# A nanobody against NADH-quinone oxidoreductase subunit C

Target, from an unclassified Bacteroidota organism and possibly a single domain: MPAIPTEIIEEKLKARFPESILQSVMHDIHTLVVDKNKILEIIKYLYEEETLGFRFLTTLCGLHFPKQTGAEIGAMYQLHNLETNTRIRLKAFMPVEKPEIDSVTPVFSSANWQERETYDFFGIIFKGHPNLKRILNLDTMEVFPLRKEYPLQENTRKDKDDKWFGR

Starting nanobody: QVKLQESGGGLVQPGESLTLSCAVSVRLLSFFSLGWYRQAPGKQREMVASIILGRIINYLDSVKGRFTVSRDNTKNTVKLQMNSLKPEDTAIYYCNATYIEFDEEEEYWGQGTQVTVSS

A model of the two together, with the target as the first chain:
Amino acid sequence: MPAIPTEIIEEKLKARFPESILQSVMHDIHTLVVDKNKILEIIKYLYEEETLGFRFLTTLCGLHFPKQTGAEIGAMYQLHNLETNTRIRLKAFMPVEKPEIDSVTPVFSSANWQERETYDFFGIIFKGHPNLKRILNLDTMEVFPLRKEYPLQENTRKDKDDKWFGR
Amino acid sequence: QVKLQESGGGLVQPGESLTLSCAVSVRLLSFFSLGWYRQAPGKQREMVASIILGRIINYLDSVKGRFTVSRDNTKNTVKLQMNSLKPEDTAIYYCNATYIEFDEEEEYWGQGTQVTVSS
Repeated sequence: MPAIPTEIIEEKLKARFPESILQSVMHDIHTLVVDKNKILEIIKYLYEEETLGFRFLTTLCGLHFPKQTGAEIGAMYQLHNLETNTRIRLKAFMPVEKPEIDSVTPVFSSANWQERETYDFFGIIFKGHPNLKRILNLDTMEVFPLRKEYPLQENTRKDKDDKWFGR
Repeated sequence: QVKLQESGGGLVQPGESLTLSCAVSVRLLSFFSLGWYRQAPGKQREMVASIILGRIINYLDSVKGRFTVSRDNTKNTVKLQMNSLKPEDTAIYYCNATYIEFDEEEEYWGQGTQVTVSS
């Protein structure tokens, strides 16, 4: 099936969410910067609207732009409509002092792990996430004084990648 | 190509006002974060005022209450109203526009306009 035209996606989003589409550009993938307070509603609309049908979340990660004062922390979502082979990217930004955004796990259960990882690396609080806990806090399990049968903690941590901090 | 052109600088007395204007050669100004920066001789360039993502307005502490940044999306201009000017405000003032594309911030600068507040 033919790709969904950029103009159609933008027109529908602006009609449904006036004032919430802050930027719209075509780079490698159609990218929209949206109001963080509307992220869940926008993603739900993109999922459910029959002519849009973005039913796959392929990537969720954090962004950090320190010079973007008052909107330094971002969440990036890459969505895919497989039937039309159409991809879009959403970005929502929030202040580093209060980095909160609605969880999209109500629409994409696959976001569960990705939001936890993003929380751990960027400190973004995904409101409504069913199990948003810091991995580092779990690693300080001294409240369970070393039980002999408790598995030794492996010296594993997720490597911090430049892609995660500059993308 | 994005081009920025500042105007409105000049020589003024302390306590007077100036309005700086920046014409931005783009189709849709609303898609840019906009700012005014200044650089005094021998000093680092510093942010004076900004409009981030069309919504978040920031000011340098020393100009809060005296300066007001605004934009006109129909005329593709960004303005800096500078009231109660002080000799310490003497600097070259630069207009800045930024745009985030993919993972990178694209940044454009004007040539600058001189503001001199006599002592």

The site comprised target strands bearing Gln23, Val25 and Phe93, and neighbouring loops, notably Phe65 to Ala71. The nanobody's CDR1 met Gln23, CDR2 reached from Glu19 and Asp35 to that loop, and CDR3 lay against Val25, His27, Phe65 and Phe93. Numbering is sequential along each chain.

All structures and binding changes here were computed, not measured. Each trial was compared with its parent, the best design up to then.

## CDR2 and CDR3 around Phe65 and Phe93

Trial 1, Ile56Leu + Ile100Leu + Asp103Asn, was predicted to associate less readily than the parent. Ile56 had packed against target Gly70 and Ala71, and Ile100 against Phe65 and Phe93. Leucine keeps the hydrophobicity but moves the branch, so shape may have mattered; the variant could not be placed reliably.

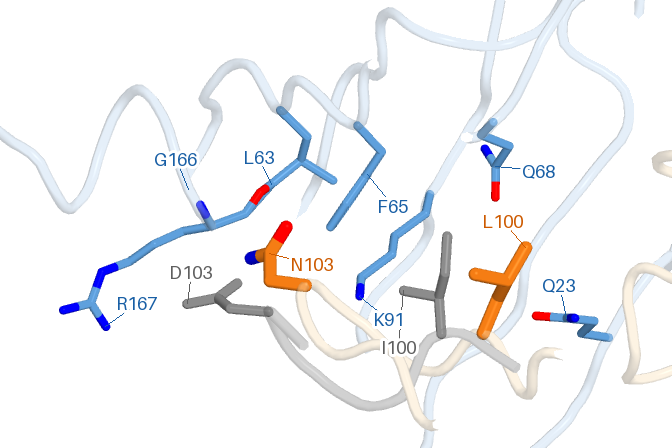
Ile100Leu and Asp103Asn near target Phe65 and Gln68, with old side chains gray, new ones orange and target residues blue. Only one of the repeated predictions is pictured each time, with dashes for its possible hydrogen bonds; the text counts only contacts that most of the models share.

Following Leu53Pro + Asp103Asn in trial 2, the target was expected to be bound far worse. Leu53 had rested on target Gln68 and Phe93, while Asp103 only grazed Leu63 and Phe65. Proline could have distorted CDR2, though no dependable pose emerged.

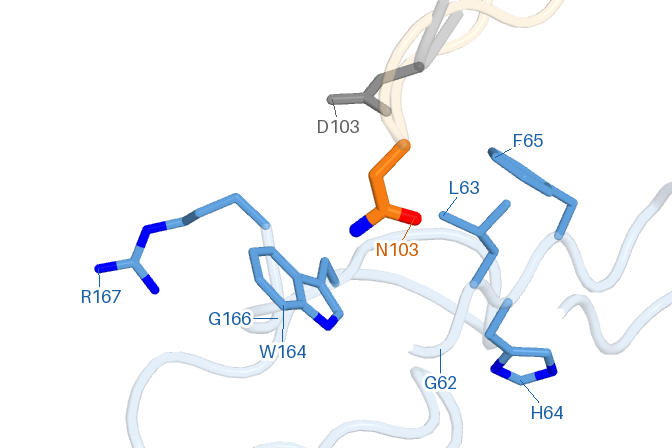
Asp103Asn near target Leu63, Phe65 and Arg167.

Trial 3, Ile52Asn + Glu101Tyr, gave what was likely a much poorer binder, of uncertain orientation. Ile52 had packed on target Gln68 and Glu101 on His27. Losing either the aliphatic surface or the acid could have hurt.

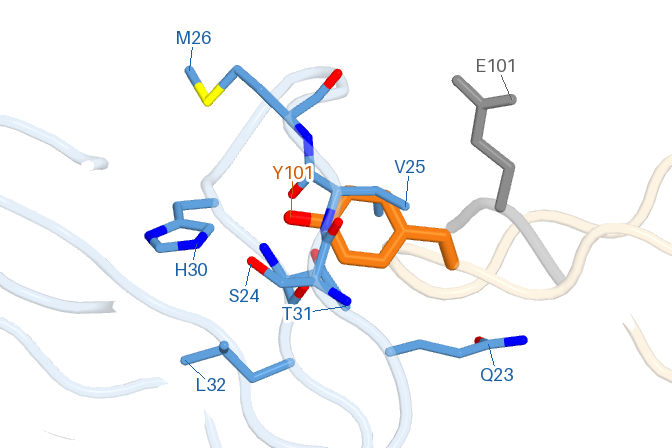
Glu101Tyr near target Ser24, Val25 and Met26.

With Leu53Asn + Arg55Tyr + Asp103Tyr in trial 4, the modelled complex seemed far looser and had no settled geometry. Arg55 had formed a salt bridge with target Asp35 and a hydrogen bond to the Glu19 backbone. Tyrosine cannot supply that charge, and asparagine is a poor substitute for leucine against Phe93.

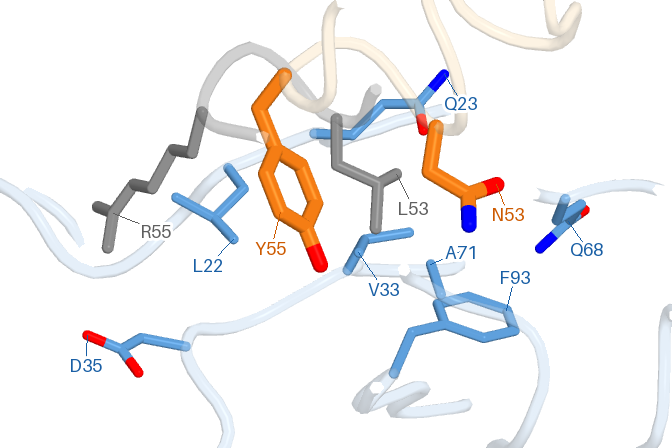
Leu53Asn and Arg55Tyr near target Asp35 and Phe93.

## Contacts at Thr69, Gln68 and Gln23

In trial 5, the predicted outcome of Asn58Tyr + Phe102Gln + Glu105Phe was a large loss. Asn58 had packed on target Thr69 and hydrogen-bonded to its backbone, whereas the other two made only glancing contact. A short amide may suit that spot, but the new contacts were unresolved.

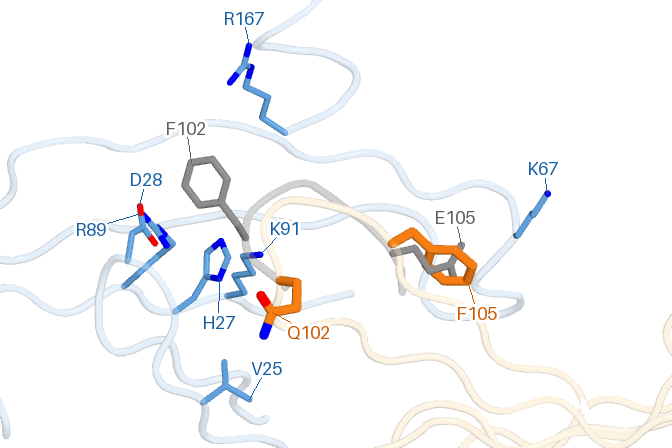
Phe102Gln and Glu105Phe near target Lys67, Arg89 and Lys91.

Trial 6, Phe31Trp + Ile52Met, left the computed hold much looser. Phe31 had met target Gln23 through both packing and a backbone hydrogen bond. A larger ring there, or a flexible chain against Gln68, may have fitted badly; no trustworthy pose distinguished them.

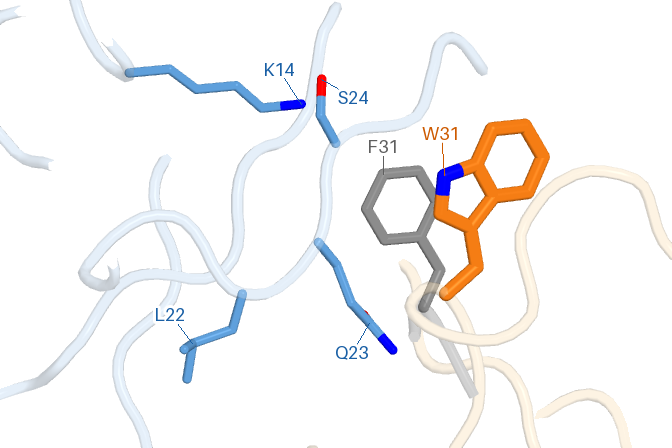
Phe31Trp near target Leu22, Gln23 and Ser24.

Trial 7, Ser30Met + Leu53Ile + Asn58Glu, was predicted to associate far less readily, with no clear binding mode. Ser30 had merely brushed target Leu22. Perhaps more important, isoleucine reshaped the side chain facing Phe93, and glutamate lacked the donor group Asn58 could offer Thr69.

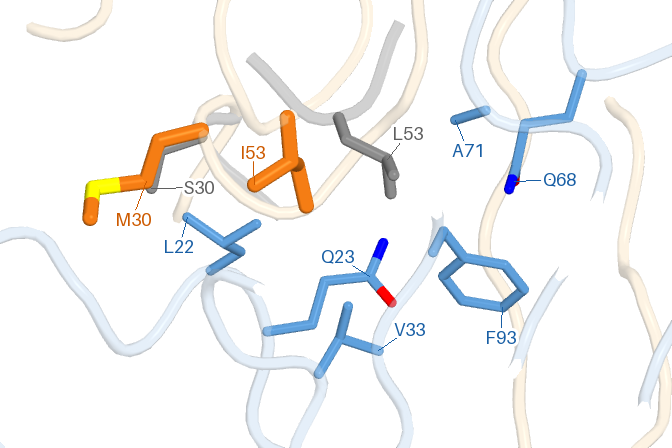
Leu53Ile and Ser30Met near target Leu22, Val33 and Phe93.

After Leu53Glu + Asn58Glu + Tyr99Gly in trial 8, much worse binding was expected. Tyr99 lost the ring that had packed on target Val25, and a charge replaced the leucine beside Phe93. The pose was unreliable, but every replacement of Leu53 had now accompanied a large predicted loss.

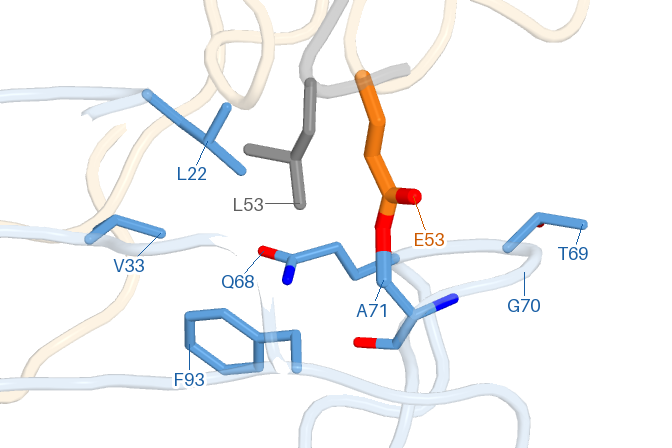
Leu53Glu near target Val33, Gln68 and Phe93.

## CDR1 and CDR3 from Gln23 to Lys91

Trial 9, Phe31Leu + Phe32Arg + Ile52Gly, likely made a poorer binder. It removed Phe31's ring from target Gln23, charged a position that had only skimmed that residue, and deleted the side chain against Gln68. With no credible pose, their contributions stayed unclear.

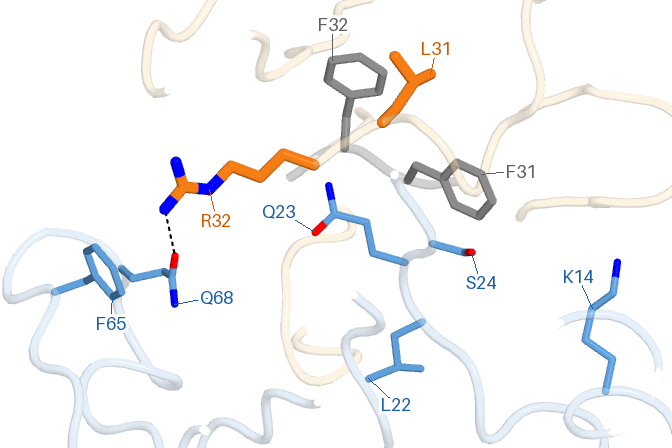
Phe31Leu and Phe32Arg near target Gln23, Phe65 and Gln68.

With Leu29Gly + Glu101Asp + Asp103Pro in trial 10, the modelled complex seemed far tighter, and this became the parent. The pose shifted. Leu29 had made no steady contact, but Gly29 and Ser30 now formed backbone hydrogen bonds to target Gln23. Phe32 gained packing on Gln68 and Phe93, while Phe31 lost its packing on Gln23 and Leu53 on Gln68.

Asp101 stayed against target His27, despite the like charge of Asp28 nearby, and Pro103 only grazed Phe65. Glycine's freedom and proline's rigidity may have reseated the loops, though no substitution was isolated.

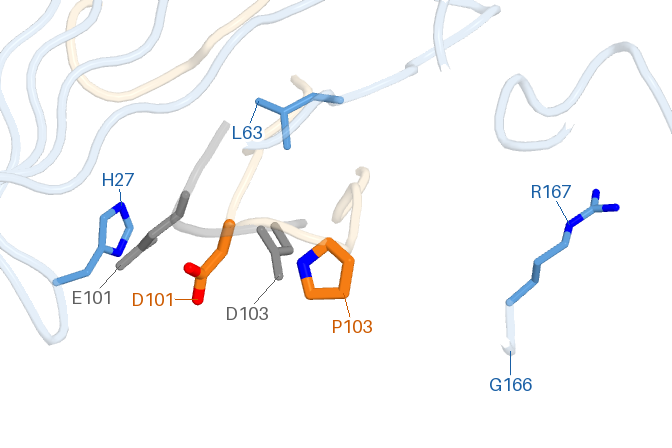
Asp103Pro and Glu101Asp near target His27, Leu63 and Arg167.

In trial 11, the computed outcome of Ile56Ser + Phe102Pro + Glu105Gln was a large loss, without a well-defined complex. In this parent, Ile56 touched the target only lightly, but Phe102 packed on Leu63 and Lys91, and Glu105 lay on Phe65 and hydrogen-bonded to Gln68. Disturbing those CDR3 contacts was a plausible cause.

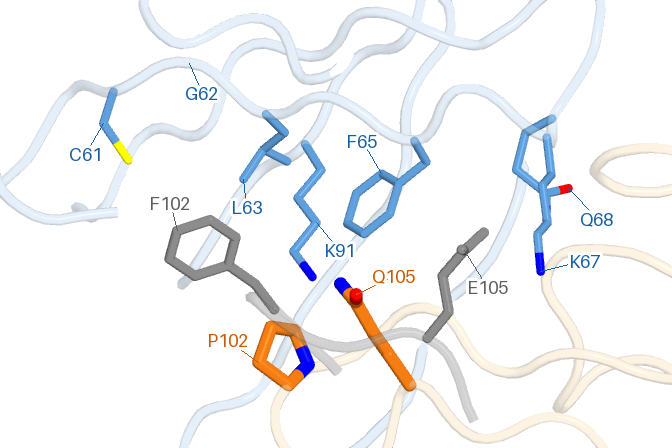
Phe102Pro and Glu105Gln near target Leu63, Phe65 and Lys91.

Trial 12, Phe32His + Ile100Val + Asp101Ala, loosened the predicted hold. His32 still packed on target Gln68 and Phe93, and Val100 kept Phe65 and added a backbone hydrogen bond to Lys91. Ala101, however, lost His27. That loss, or reduced hydrophobic surface, may have outweighed any relief from Asp28.

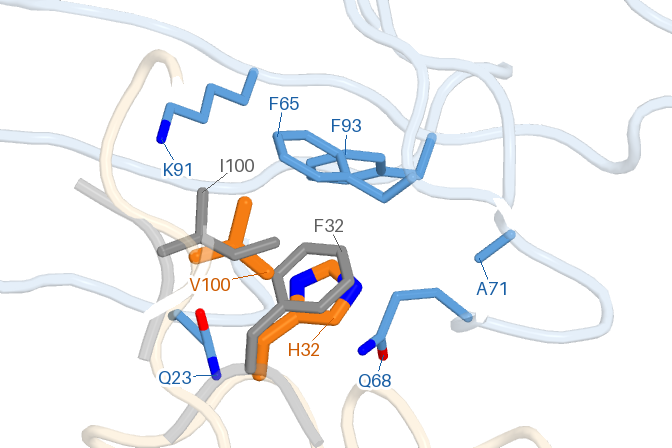
Phe32His and Ile100Val near target Phe65, Lys91 and Phe93.

Trial 13, Asn58Arg + Thr98Val + Asp101Gly, was modelled as associating far less readily. In a shifted pose, Arg58 packed on target Thr69 without the hydrogen bond, and Val98 remained marginal to Gln68. Gly101 traded His27 for a backbone hydrogen bond to Lys91, and Phe102 gained Arg89. The new contacts apparently did not compensate.

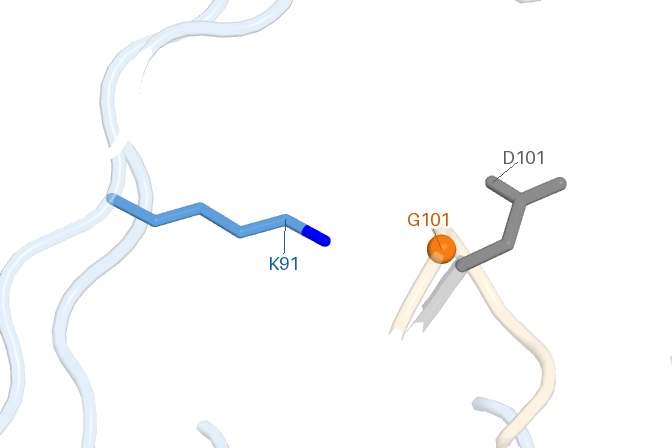
Asp101Gly beside target Lys91.

## His27 and the Lys67–Gln68 loop

Following Ser30Glu + Tyr99Ala in trial 14, better binding was expected, and both substitutions were carried forward. Glu30 kept serine's backbone hydrogen bond to target Gln23. Ala99 gave up tyrosine's packing and hydrogen bond with His27, so the contacts did not explain the gain.

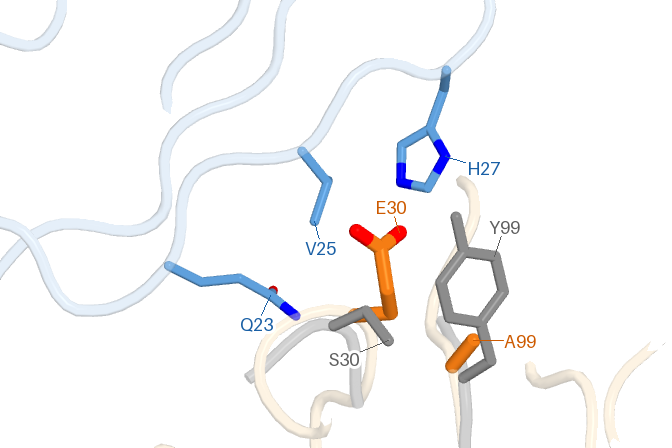
Ser30Glu and Tyr99Ala near target Gln23, Val25 and His27.

Trial 15, Phe31Leu + Ser33Thr + Thr98Asp, was likely a far poorer binder. Thr33 kept serine's hydrogen bond to target Gln68 and Asp98 added another. However, positions 29 and 31 lost their backbone bonds to Gln23, Phe102 left Met76, and Glu105 left Phe65, suggesting that both loops sat less well.

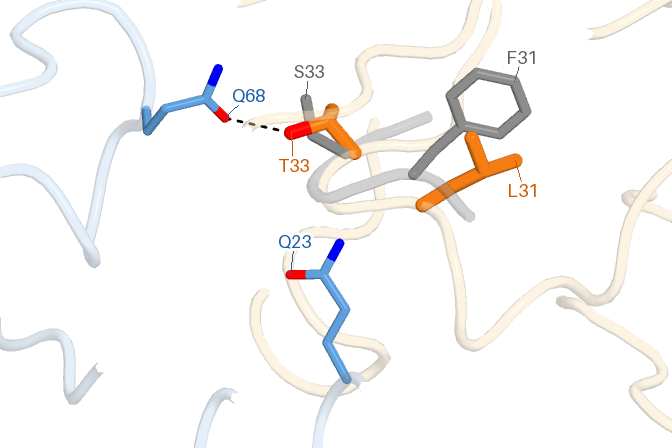
Ser33Thr and Phe31Leu near target Gln23 and Gln68.

With Gly54Arg + Ala99Ser + Glu104Asp in trial 16, the computed complex seemed tighter, making this the parent. Arg54 packed on target Leu22, where glycine had made no steady contact; Ser99, like alanine, made none. Glu104 had only brushed Phe65, but Asp104 packed on Phe65 and Lys67 and hydrogen-bonded to the Lys67 backbone and Gln68. The shorter acid may have let CDR3 approach more closely.

The pose also moved. Glu30 gained a hydrogen bond to target His27, Phe32 reached Phe65, and Leu53 exchanged Leu22 for Phe93, while Gly29 and Glu30 released Gln23.

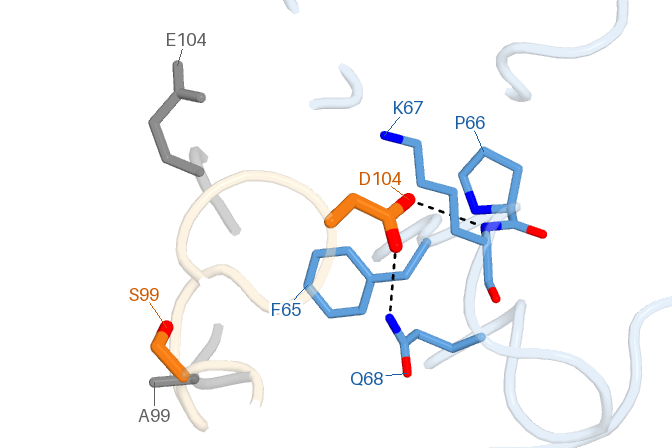
Glu104Asp and Ala99Ser near target Phe65, Lys67 and Gln68.

In trial 17, the predicted outcome of Gly29Met + Phe32Met + Ser33Tyr was a large loss, with the pose left uncertain. Phe32 had nestled among target Phe65, Gln68, Ala71 and Phe93, which methionine might fill less well. Added bulk at 29 and 33 could also have crowded Gln23 and Gln68.

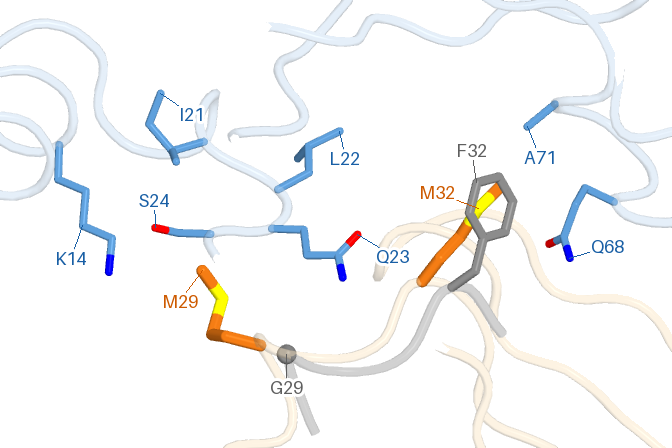
Phe32Met and Gly29Met near target Gln23, Gln68 and Ala71.

## The interface as a whole

The best design came from trial 16 and carried Leu29Gly + Ser30Glu + Gly54Arg + Tyr99Ser + Glu101Asp + Asp103Pro + Glu104Asp. It was predicted to bind far better than the starting nanobody, with a confidently modelled interface.

Final nanobody: QVKLQESGGGLVQPGESLTLSCAVSVRLGEFFSLGWYRQAPGKQREMVASIILRRIINYLDSVKGRFTVSRDNTKNTVKLQMNSLKPEDTAIYYCNATSIDFPDEEEYWGQGTQVTVSS

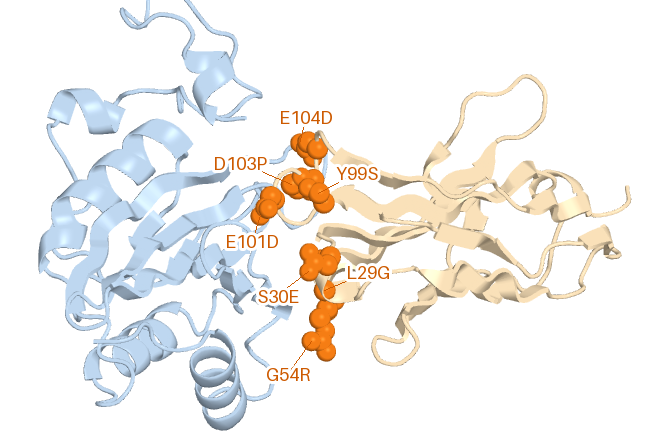
The final complex, with the target pale blue, the binder pale orange and side chains that differ from the start as orange spheres.

Since substitutions always came in groups, single-position preferences remain inferences. The predictions favored a hydrophobic centre: binder Phe32 against target Phe65 and Phe93, Leu53 against Val33 and Phe93, and isoleucines at 52, 56 and 100 against Gln68, Ala71 and Val25, respectively.

Around it, they favored matched polar groups: binder Arg55 with target Asp35, Asn58 with the Thr69 backbone, Glu30 with His27, Asp101 with His27 and Lys91, Asp104 with Lys67 and Gln68, and Glu105 with Arg167. Phe31 held Gln23 through its backbone, Arg54 covered Leu22, and Gly29, Pro103 and a small residue at 99 accompanied the gains.

They argued against replacing Phe31, Phe32 or Leu53, even conservatively, lengthening Asn58, removing the acid at 101, or accepting a new hydrogen bond at the cost of established contacts.